# Mutations in a minibinder against a DUF1963 domain-containing protein

Target, a DUF1963 domain-containing protein from Bacillota: MSIEVIFKGVENGSNVARLGGYSFLPESIDWPLNPDGDKLTLVLCLPTDFLNKTLDLNLPEEHVLSVFTTYKKDDYFLDSITFHGDEEELKNIKKGYTKVLLHKAGDIRNESDFLIPAQEFVFGDEVNLDLEEVDEEDFDDIEIYCGSLIGNKPSLLQVENMGLDDYQFCLQIYGGDFPEGFQDVFSLSDSVGYLFLNKNVDHAGVFFTQCT

Starting binder: LELTPRELLEAAMTVRYRRRRRDRKGFDLDNPRRRDIYDRVKGVLEEHPEAYYGLRSYRDRADFLREQLRERAAQ

Structure prediction before any mutation:
Amino acid sequence: MSIEVIFKGVENGSNVARLGGYSFLPESIDWPLNPDGDKLTLVLCLPTDFLNKTLDLNLPEEHVLSVFTTYKKDDYFLDSITFHGDEEELKNIKKGYTKVLLHKAGDIRNESDFLIPAQEFVFGDEVNLDLEEVDEEDFDDIEIYCGSLIGNKPSLLQVENMGLDDYQFCLQIYGGDFPEGFQDVFSLSDSVGYLFLNKNVDHAGVFFTQCT
Amino acid sequence: LELTPRELLEAAMTVRYRRRRRDRKGFDLDNPRRRDIYDRVKGVLEEHPEAYYGLRSYRDRADFLREQLRERAAQ
């Protein structure tokens, strides 16, 4: 079952599930770079106690799952963070144009050129992704849900075999839900970011965007 | 007309979604400039859907749209 996520501004260093704000990445870990040497921007801070409680997981205590992405206000970057099922796109994601890191919580930190104002997760209503029963002649009018949610089932904007069998869905974020001035974090305003966690815990997961 | 890759791709995305995303903030079809871009991109996508959707990168898609719009303006 999936739950709508709504956002409310919070202090940038808050120890809550949030968009943006300061990172808890320990100083012993270098700030993430993409393959081009660009500093990544923190887009999600997810304390493991939040994830364990919300998704019934067994992640280590006193850890944070951090999502960093390539973000360039004055340059083109959409292709580097996009995945619609093409193996070449997935290779770009795995090369590190986005990064999903599971780490112990350190002191607050920011080495990115950008600081997204922190927005804490607030639970809304349950999201029913199953289609309502309709007359077959009205079937084409069914709206595809692309809002922010957390749960066990994504609402992918393009339906293809994604090759993600070793991963489980965690959450999706509508790009328009970022605060004013940052709704271009996923490049296009209608892009949706998807977080999948690794079932095998060899690495924390993958993050990518979709648009049409 | 000098259109950015973002403008071209936003318009193309809106064409594909048609009207189901009207209540989302983003591409504003009530804006005359954005409506004009939308209509012109829609024309390209209706004429050349396989050429556009066959391109693997969004950069190439944006370049394709820009070239098609320039050709149509020259006619």
């Amino acid at each position: 079952m999936s739950i709508e996520v709504i956002f409310k501004g919070v202090e940038n260093g808050s120890n809550v599930a949030r968009l943006g704000g300061y990172s808890f990445l320990p100083e012993s870990i270098d700030w993430p770079l993409n393959p081009d040497g660009d500093k990544l921007t923190l887009v999600l801070c997810l304390p493991t106690d939040f994830l364990n409680k919300t998704l019934d997981l067994n992640l280590p205590e006193e850890h944070v799952l951090s999502v960093f992405t390539t973000y360039k206000k004055d340059d083109y970057f959409l292709d580097s963070i996009t995945f619609h099922g093409d193996e070449e796109e997935l290779k770009n994601i795995k090369k590190g144009y986005t990064k999903v890191l599971l780490h112990k919580a350190g002191d607050i930190r920011n080495e990115s050129d950008f600081l997204i104002p922190a927005q804490e997760f607030v639970f809304g209503d349950e999201v029913n992704l199953d289609l309502e029963e309709v007359d077959e002649e009205d079937f084409d009018d069914i709206e595809i849900y692309c809002g922010s949610l957390i749960g066990n089932k994504p609402s992918l904007l393009q339906v293809e075999n994604m090759g993600l069998d070793d991963y489980q869905f965690c959450l999706q974020i509508y790009g328009g839900d970022f605060p004013e001035g940052f709704q271009d974090v996923f490049s296009l305003s209608d892009s949706v970011g998807y977080l999948f966690l690794n079932k095998n815990v060899d690495h924390a997961g993958v993050f990518f965007t979709q648009c049409t | 007309l000098e259109l950015t890759p973002r403008e071209l791709l936003e318009a193309a995305m809106t064409v594909r979604y048609r009207r189901r995303r009207r209540d989302r903030k983003g591409f504003d079809l009530d804006n005359p400039r954005r409506r004009d871009i939308y209509d012109r991109v829609k024309g390209v996508l209706e004429e050349h859907p396989e050429a556009y959707y066959g391109l693997r990168s969004y950069r190439d898609r944006a370049d394709f749209l820009r070239e098609q719009l320039r050709e149509r303006a020259a006619q």

All structures were computed, and each effect reflects a model's assessment of the predicted interface rather than a measurement.

## Design 1: p.Pro5Asn + p.Arg56Lys

With p.Pro5Asn + p.Arg56Lys, predicted binding was essentially unchanged. In the binder's first helix, Asn5 rested against target Tyr76 as proline had, while loop residue 56 still only grazed target Asp86 and Glu89. The starting binder remained the parent sequence, the best so far and the basis for further mutations.

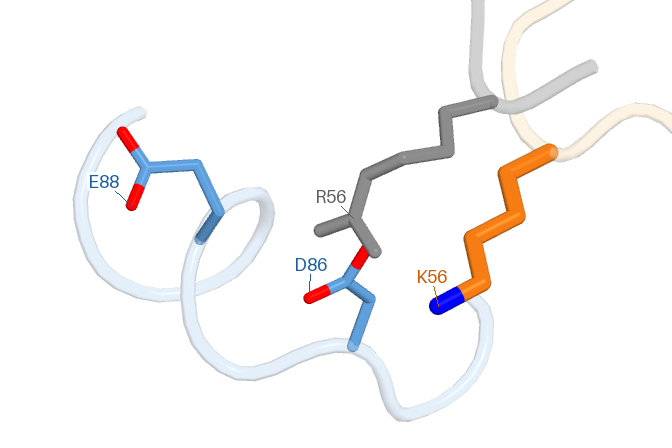
The p.Arg56Lys site, with the old side chain gray, the new one orange, and target Asp86 and Glu88 blue. Here and below, any dashes link polar atoms that lie close in one sampled model; the description keeps to bonds found in a majority of the models.

## Design 2: p.Arg24Phe + p.Ser57Thr

The pair p.Arg24Phe + p.Ser57Thr was predicted to be neutral and was not kept. Both mutations lay in binder loops. Phe24 preserved arginine's packing against target Tyr174 and also reached target Asp190, while Thr57, like serine, merely brushed target Asp79.

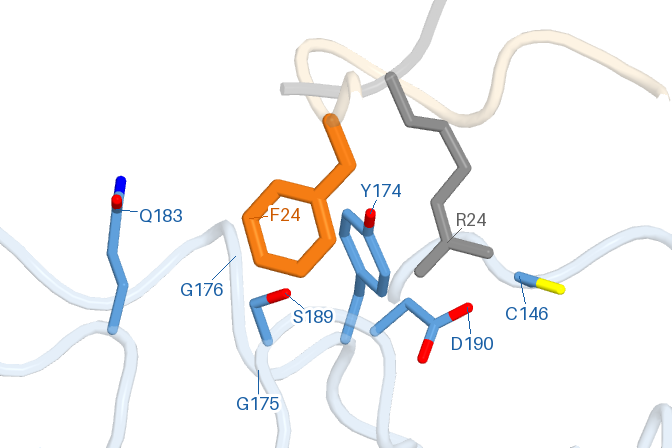
The p.Arg24Phe site, with target residues including Tyr174 and Asp190.

## Design 3: p.Arg24Leu + p.Ser57His

Predicted binding stayed about the same with p.Arg24Leu + p.Ser57His, so the parent sequence stood. Leu24 also lay against target Tyr174, suggesting that this contact needed no positive charge. His57 only skimmed target Asp79, Asp86 and Glu89.

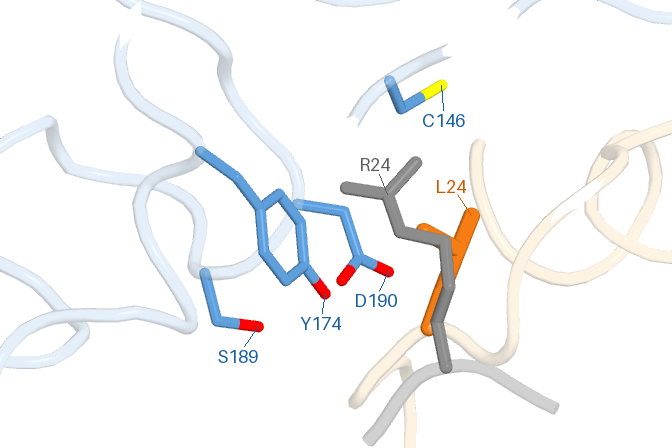
Mutation p.Arg24Leu beside target Cys146, Tyr174, Ser189 and Asp190.

## Design 4: p.Tyr17Ser + p.Arg21Met

The design carrying p.Tyr17Ser + p.Arg21Met was predicted to bind more tightly and became the parent sequence. In helix 1, Tyr17 had packed against target Thr212, whereas Ser17 hydrogen-bonded to target Asp190. In the following loop, Arg21 had lacked a steady partner, but Met21 settled against target Cys146, Leu157 and Asp190.

Binder Arg6 and Arg16 also gained salt bridges to target Asp184 and Asp140, respectively. A small hydroxyl group beside a carboxylate and a flexible nonpolar chain on a partly hydrophobic patch could each have helped.

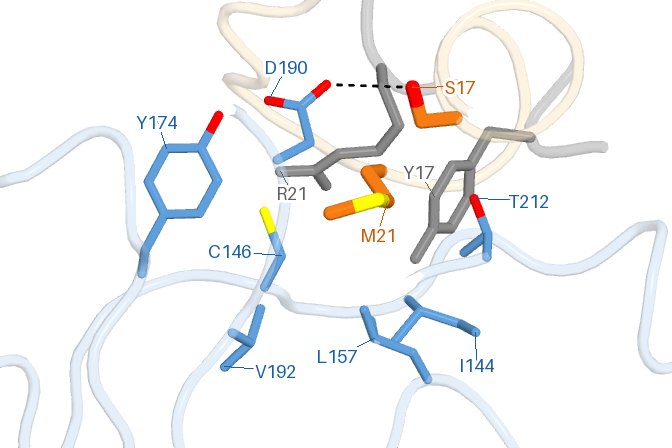
Mutations p.Tyr17Ser + p.Arg21Met among target residues including Cys146, Leu157, Asp190 and Thr212.

## Design 5: p.Ser57Thr + p.Tyr58Asp

The combination p.Ser57Thr + p.Tyr58Asp was predicted to be strongly deleterious and was discarded. Tyr58, in helix 4, had packed against target Leu78, Thr82 and Cys211, with hydrogen bonds to target Asp79, Gln158 and Cys211. Asp58 retained only the Leu78 contact and brought its negative charge near Asp79. Because Thr57 remained peripheral, the lost ring and charge repulsion were the likelier causes.

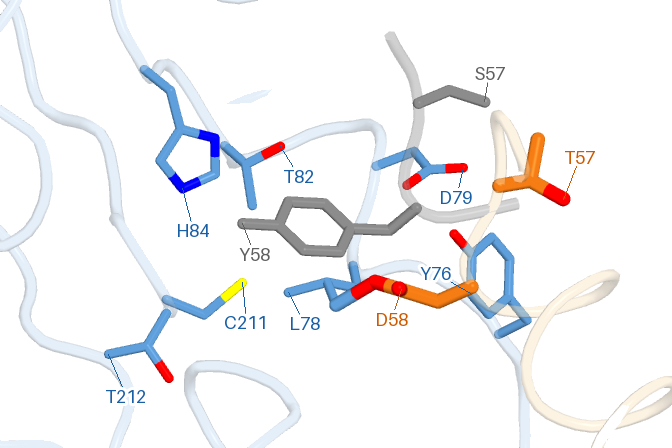
Mutations p.Ser57Thr + p.Tyr58Asp with target residues including Leu78, Asp79, Thr82 and Cys211.

## Design 6: p.Arg22Pro + p.Arg59Lys

After p.Arg22Pro + p.Arg59Lys, the binder was predicted to bind more weakly, and neither mutation was kept. Loop residue Arg22 had lain against target Glu143 and Tyr145; proline met target Gly147 instead. In helix 4, Lys59 preserved the backbone hydrogen bonds to target Tyr76 and Asp79. Proline's constrained backbone may therefore have been responsible, by reshaping the loop.

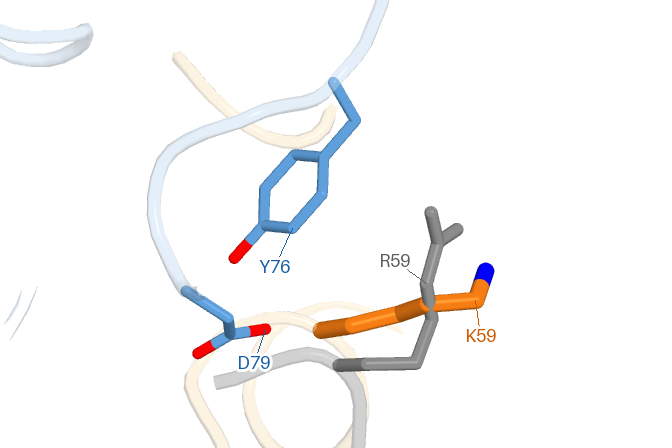
Mutation p.Arg59Lys beside target Tyr76 and Asp79.

## Design 7: p.Met13Arg + p.Arg20Lys

Predicted binding was greatly reduced by p.Met13Arg + p.Arg20Lys, both in helix 1, and the pair was dropped. Arg13 formed a salt bridge with target Asp190 but lost methionine's packing against target Leu188. Arg20 had engaged target Phe139, Asp140 and Ile144 through packing, a salt bridge and backbone hydrogen bonding; Lys20 met only target Glu143, and the binder shifted. Lysine may have been a poor substitute for the branched guanidinium group, or Arg13 may have crowded the interface.

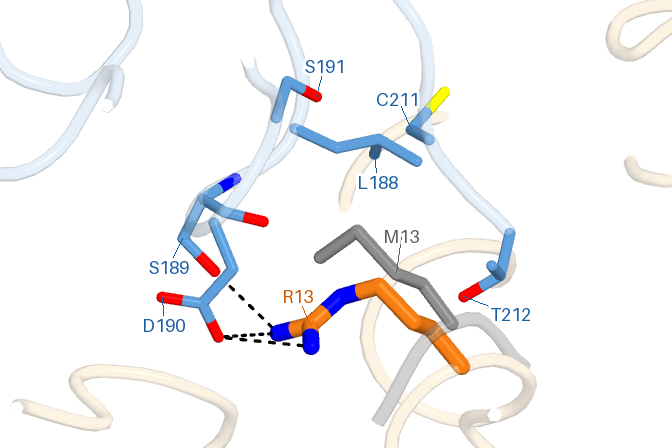
The p.Met13Arg site, with target residues including Leu188, Asp190 and Thr212.

## Design 8: p.Ser57Lys + p.Arg59Tyr

Introducing p.Ser57Lys + p.Arg59Tyr left predicted binding about the same, and the parent sequence was retained. Lys57 now packed against target Asp79. Tyr59 kept arginine's packing against target Tyr76 and its backbone hydrogen bonds, which require no particular side chain.

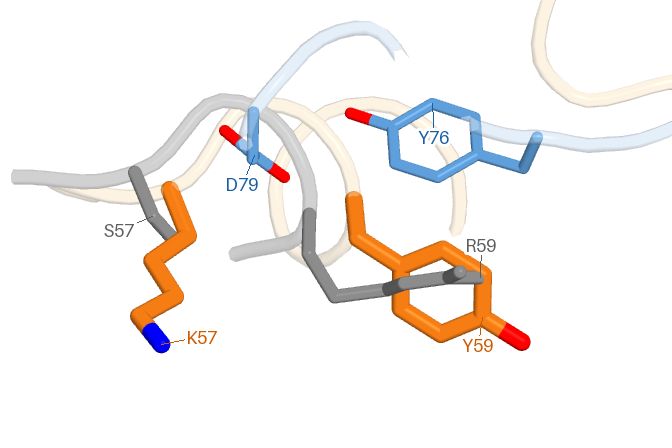
Mutations p.Ser57Lys + p.Arg59Tyr beside target Tyr76 and Asp79.

## Design 9: p.Arg20Ser + p.Tyr58Asn

The p.Arg20Ser + p.Tyr58Asn design was predicted to bind far worse and was set aside. It could not be placed reliably on the target, so its contacts were unknown. Shortening both side chains plausibly removed support around target Asp140 and Leu78 at once.

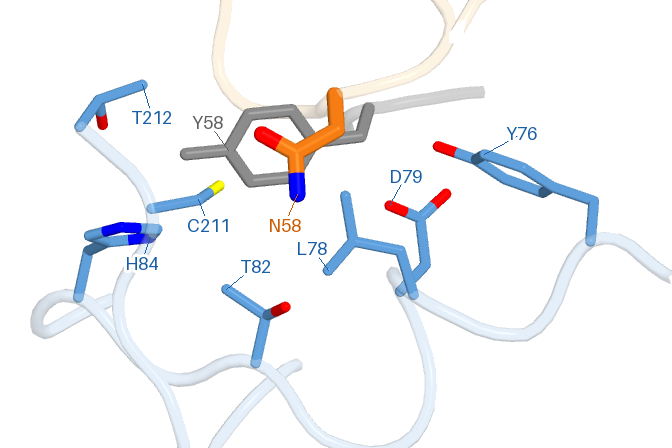
The p.Tyr58Asn site, with target residues including Leu78, Asp79 and Cys211.

## Design 10: p.Met13Ser + p.Arg59Leu

Together, p.Met13Ser + p.Arg59Leu were predicted to be beneficial, and both entered the parent sequence. Ser13 gave up methionine's packing against target Leu188 and Asp190 but added a side-chain hydrogen bond to target Thr212. Binder Ser17 gained packing against target Asp190, and Leu59 kept arginine's contacts. A smaller residue 13 may have let the helix seat better, although neither mutation was tested alone.

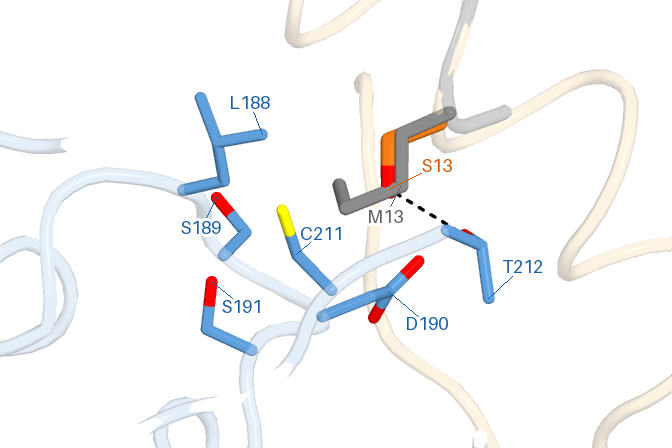
The p.Met13Ser site, with target residues including Leu188, Asp190 and Thr212.

## Design 11: p.Ser17Arg + p.Met21Arg

With p.Ser17Arg + p.Met21Arg, predicted binding was reduced, and the pair was rejected. Arg17 lost serine's hydrogen bond to target Asp190, Arg21 left the target's Cys146 and Leu157 for Tyr145, and the binder moved. Despite the target's acidity, this patch seemed to reward fit over positive charge.

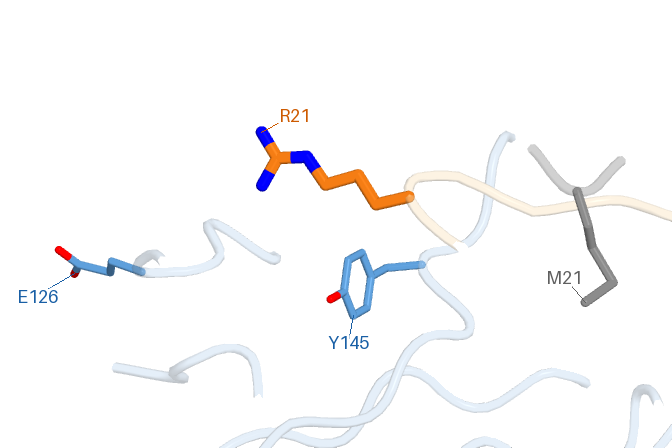
Mutation p.Met21Arg with target Glu126 and Tyr145, the old binder superimposed on the new pose.

## Design 12: p.Arg6Glu + p.Arg19Pro

The helix 1 mutations p.Arg6Glu + p.Arg19Pro were predicted to be neutral and were not adopted. Glu6 lost the salt bridge to target Asp184, and Pro19 lost the one to target Asp141. These bridges appeared dispensable, perhaps because water competes well for exposed charges.

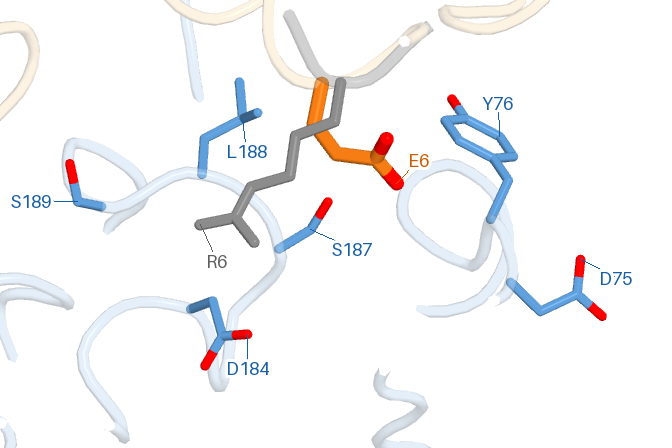
The p.Arg6Glu site, with target residues including Tyr76, Asp184 and Ser187.

## Design 13: p.Thr14Tyr + p.Lys25Asn

A binder bearing p.Thr14Tyr + p.Lys25Asn was predicted to bind much more weakly and was discarded. Position 14, in helix 1, had no stable target contact before or after. Loop residue Lys25 had hydrogen-bonded through its backbone to target Tyr174 and Asp190, and through its side chain to the backbone of target Gly176. Asn25 lost all of these, the likelier explanation, though an indirect effect of Tyr14 remained possible.

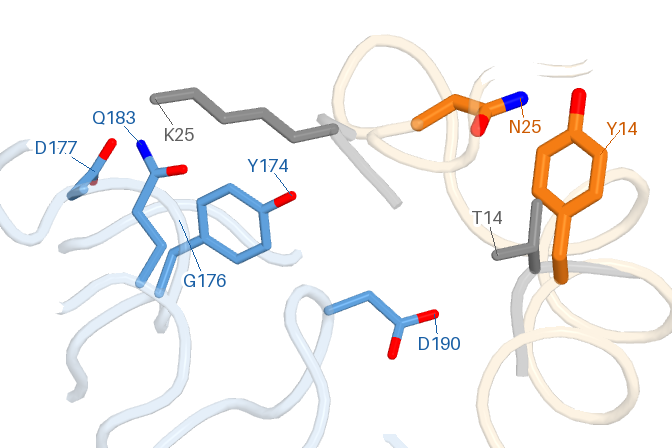
Mutations p.Thr14Tyr + p.Lys25Asn with target residues including Tyr174, Gly176 and Asp190.

## Design 14: p.Arg6Lys + p.Ser57Thr

Predicted binding was improved by p.Arg6Lys + p.Ser57Thr, and both joined the parent sequence. Lys6 kept the salt bridge to target Asp184 but lost a hydrogen bond to target Ser187, while Thr57 still hardly reached target Asp79. These local contacts did not explain the gain. A new backbone hydrogen bond between binder Arg22 and target Ile144 may have contributed.

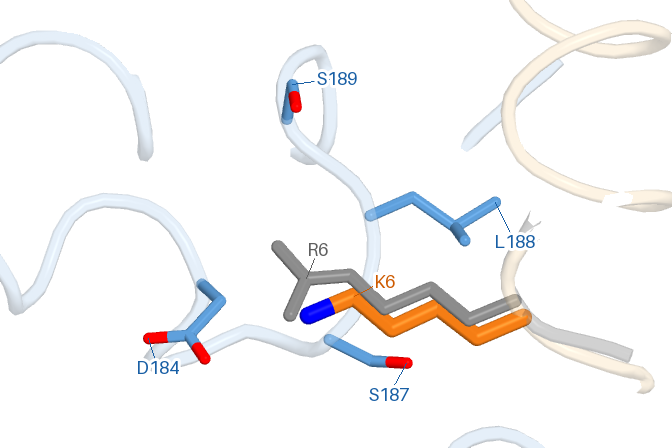
Mutation p.Arg6Lys beside target Asp184, Ser187, Leu188 and Ser189.

## Design 15: p.Arg22Tyr + p.Tyr53Ser

The pair p.Arg22Tyr + p.Tyr53Ser was predicted to be deleterious and was not kept. Tyr22 lost arginine's salt bridge to target Glu143, its packing against target Tyr145 and its backbone bond to target Ile144. In helix 3, Ser53 gave up only a glancing contact with target Thr212, making position 22 the more probable cause.

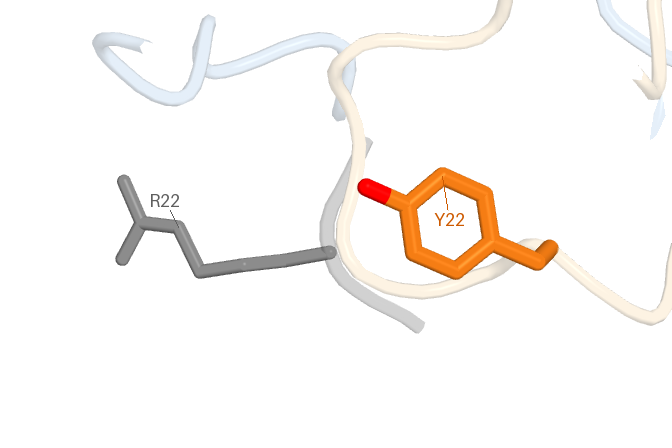
The p.Arg22Tyr site, with the old binder superimposed on the new pose.

## The final sequence

Design 14 was the best overall, carrying p.Arg6Lys + p.Met13Ser + p.Tyr17Ser + p.Arg21Met + p.Ser57Thr + p.Arg59Leu. It had a confidently modelled interface and was predicted to bind far better than the starting binder.

Final binder: LELTPKELLEAASTVRSRRRMRDRKGFDLDNPRRRDIYDRVKGVLEEHPEAYYGLRTYLDRADFLREQLRERAAQ

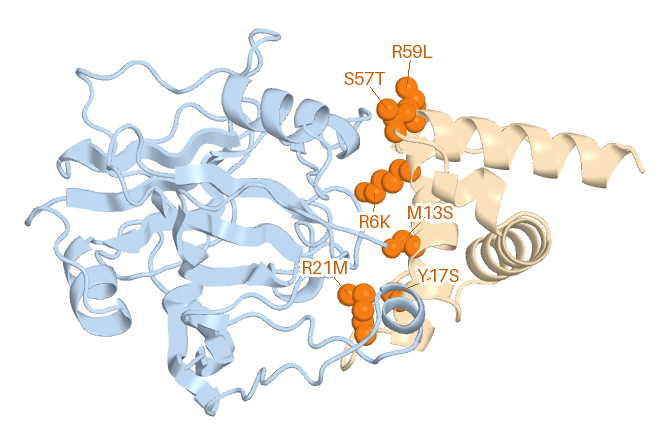
The final complex, with the target pale blue, the binder pale orange and the mutated side chains as orange spheres.

## What this target wants from a binder

Because mutations came in pairs, preferences at single positions are inferences. The predictions favored arginine at binder positions 20 and 22, along the target's acidic stretch from Phe139 to Tyr145; lysine at 25, reaching target Gly176; and tyrosine at 58, against target Leu78 and Cys211. They also favored small hydroxyl side chains at 13 and 17, beside target Thr212 and Asp190, and nonpolar methionine at 21, against target Cys146 and Leu157.

Binder Leu9 and Glu10 packed against target Leu188 but were never varied. Positions 6, 24, 57 and 59 tolerated diverse side chains. The predictions argued against replacing Arg20, Arg22, Lys25 or Tyr58, placing an acidic side chain beside target Asp79, or putting arginine at 13, 17 or 21 simply because the target is acidic.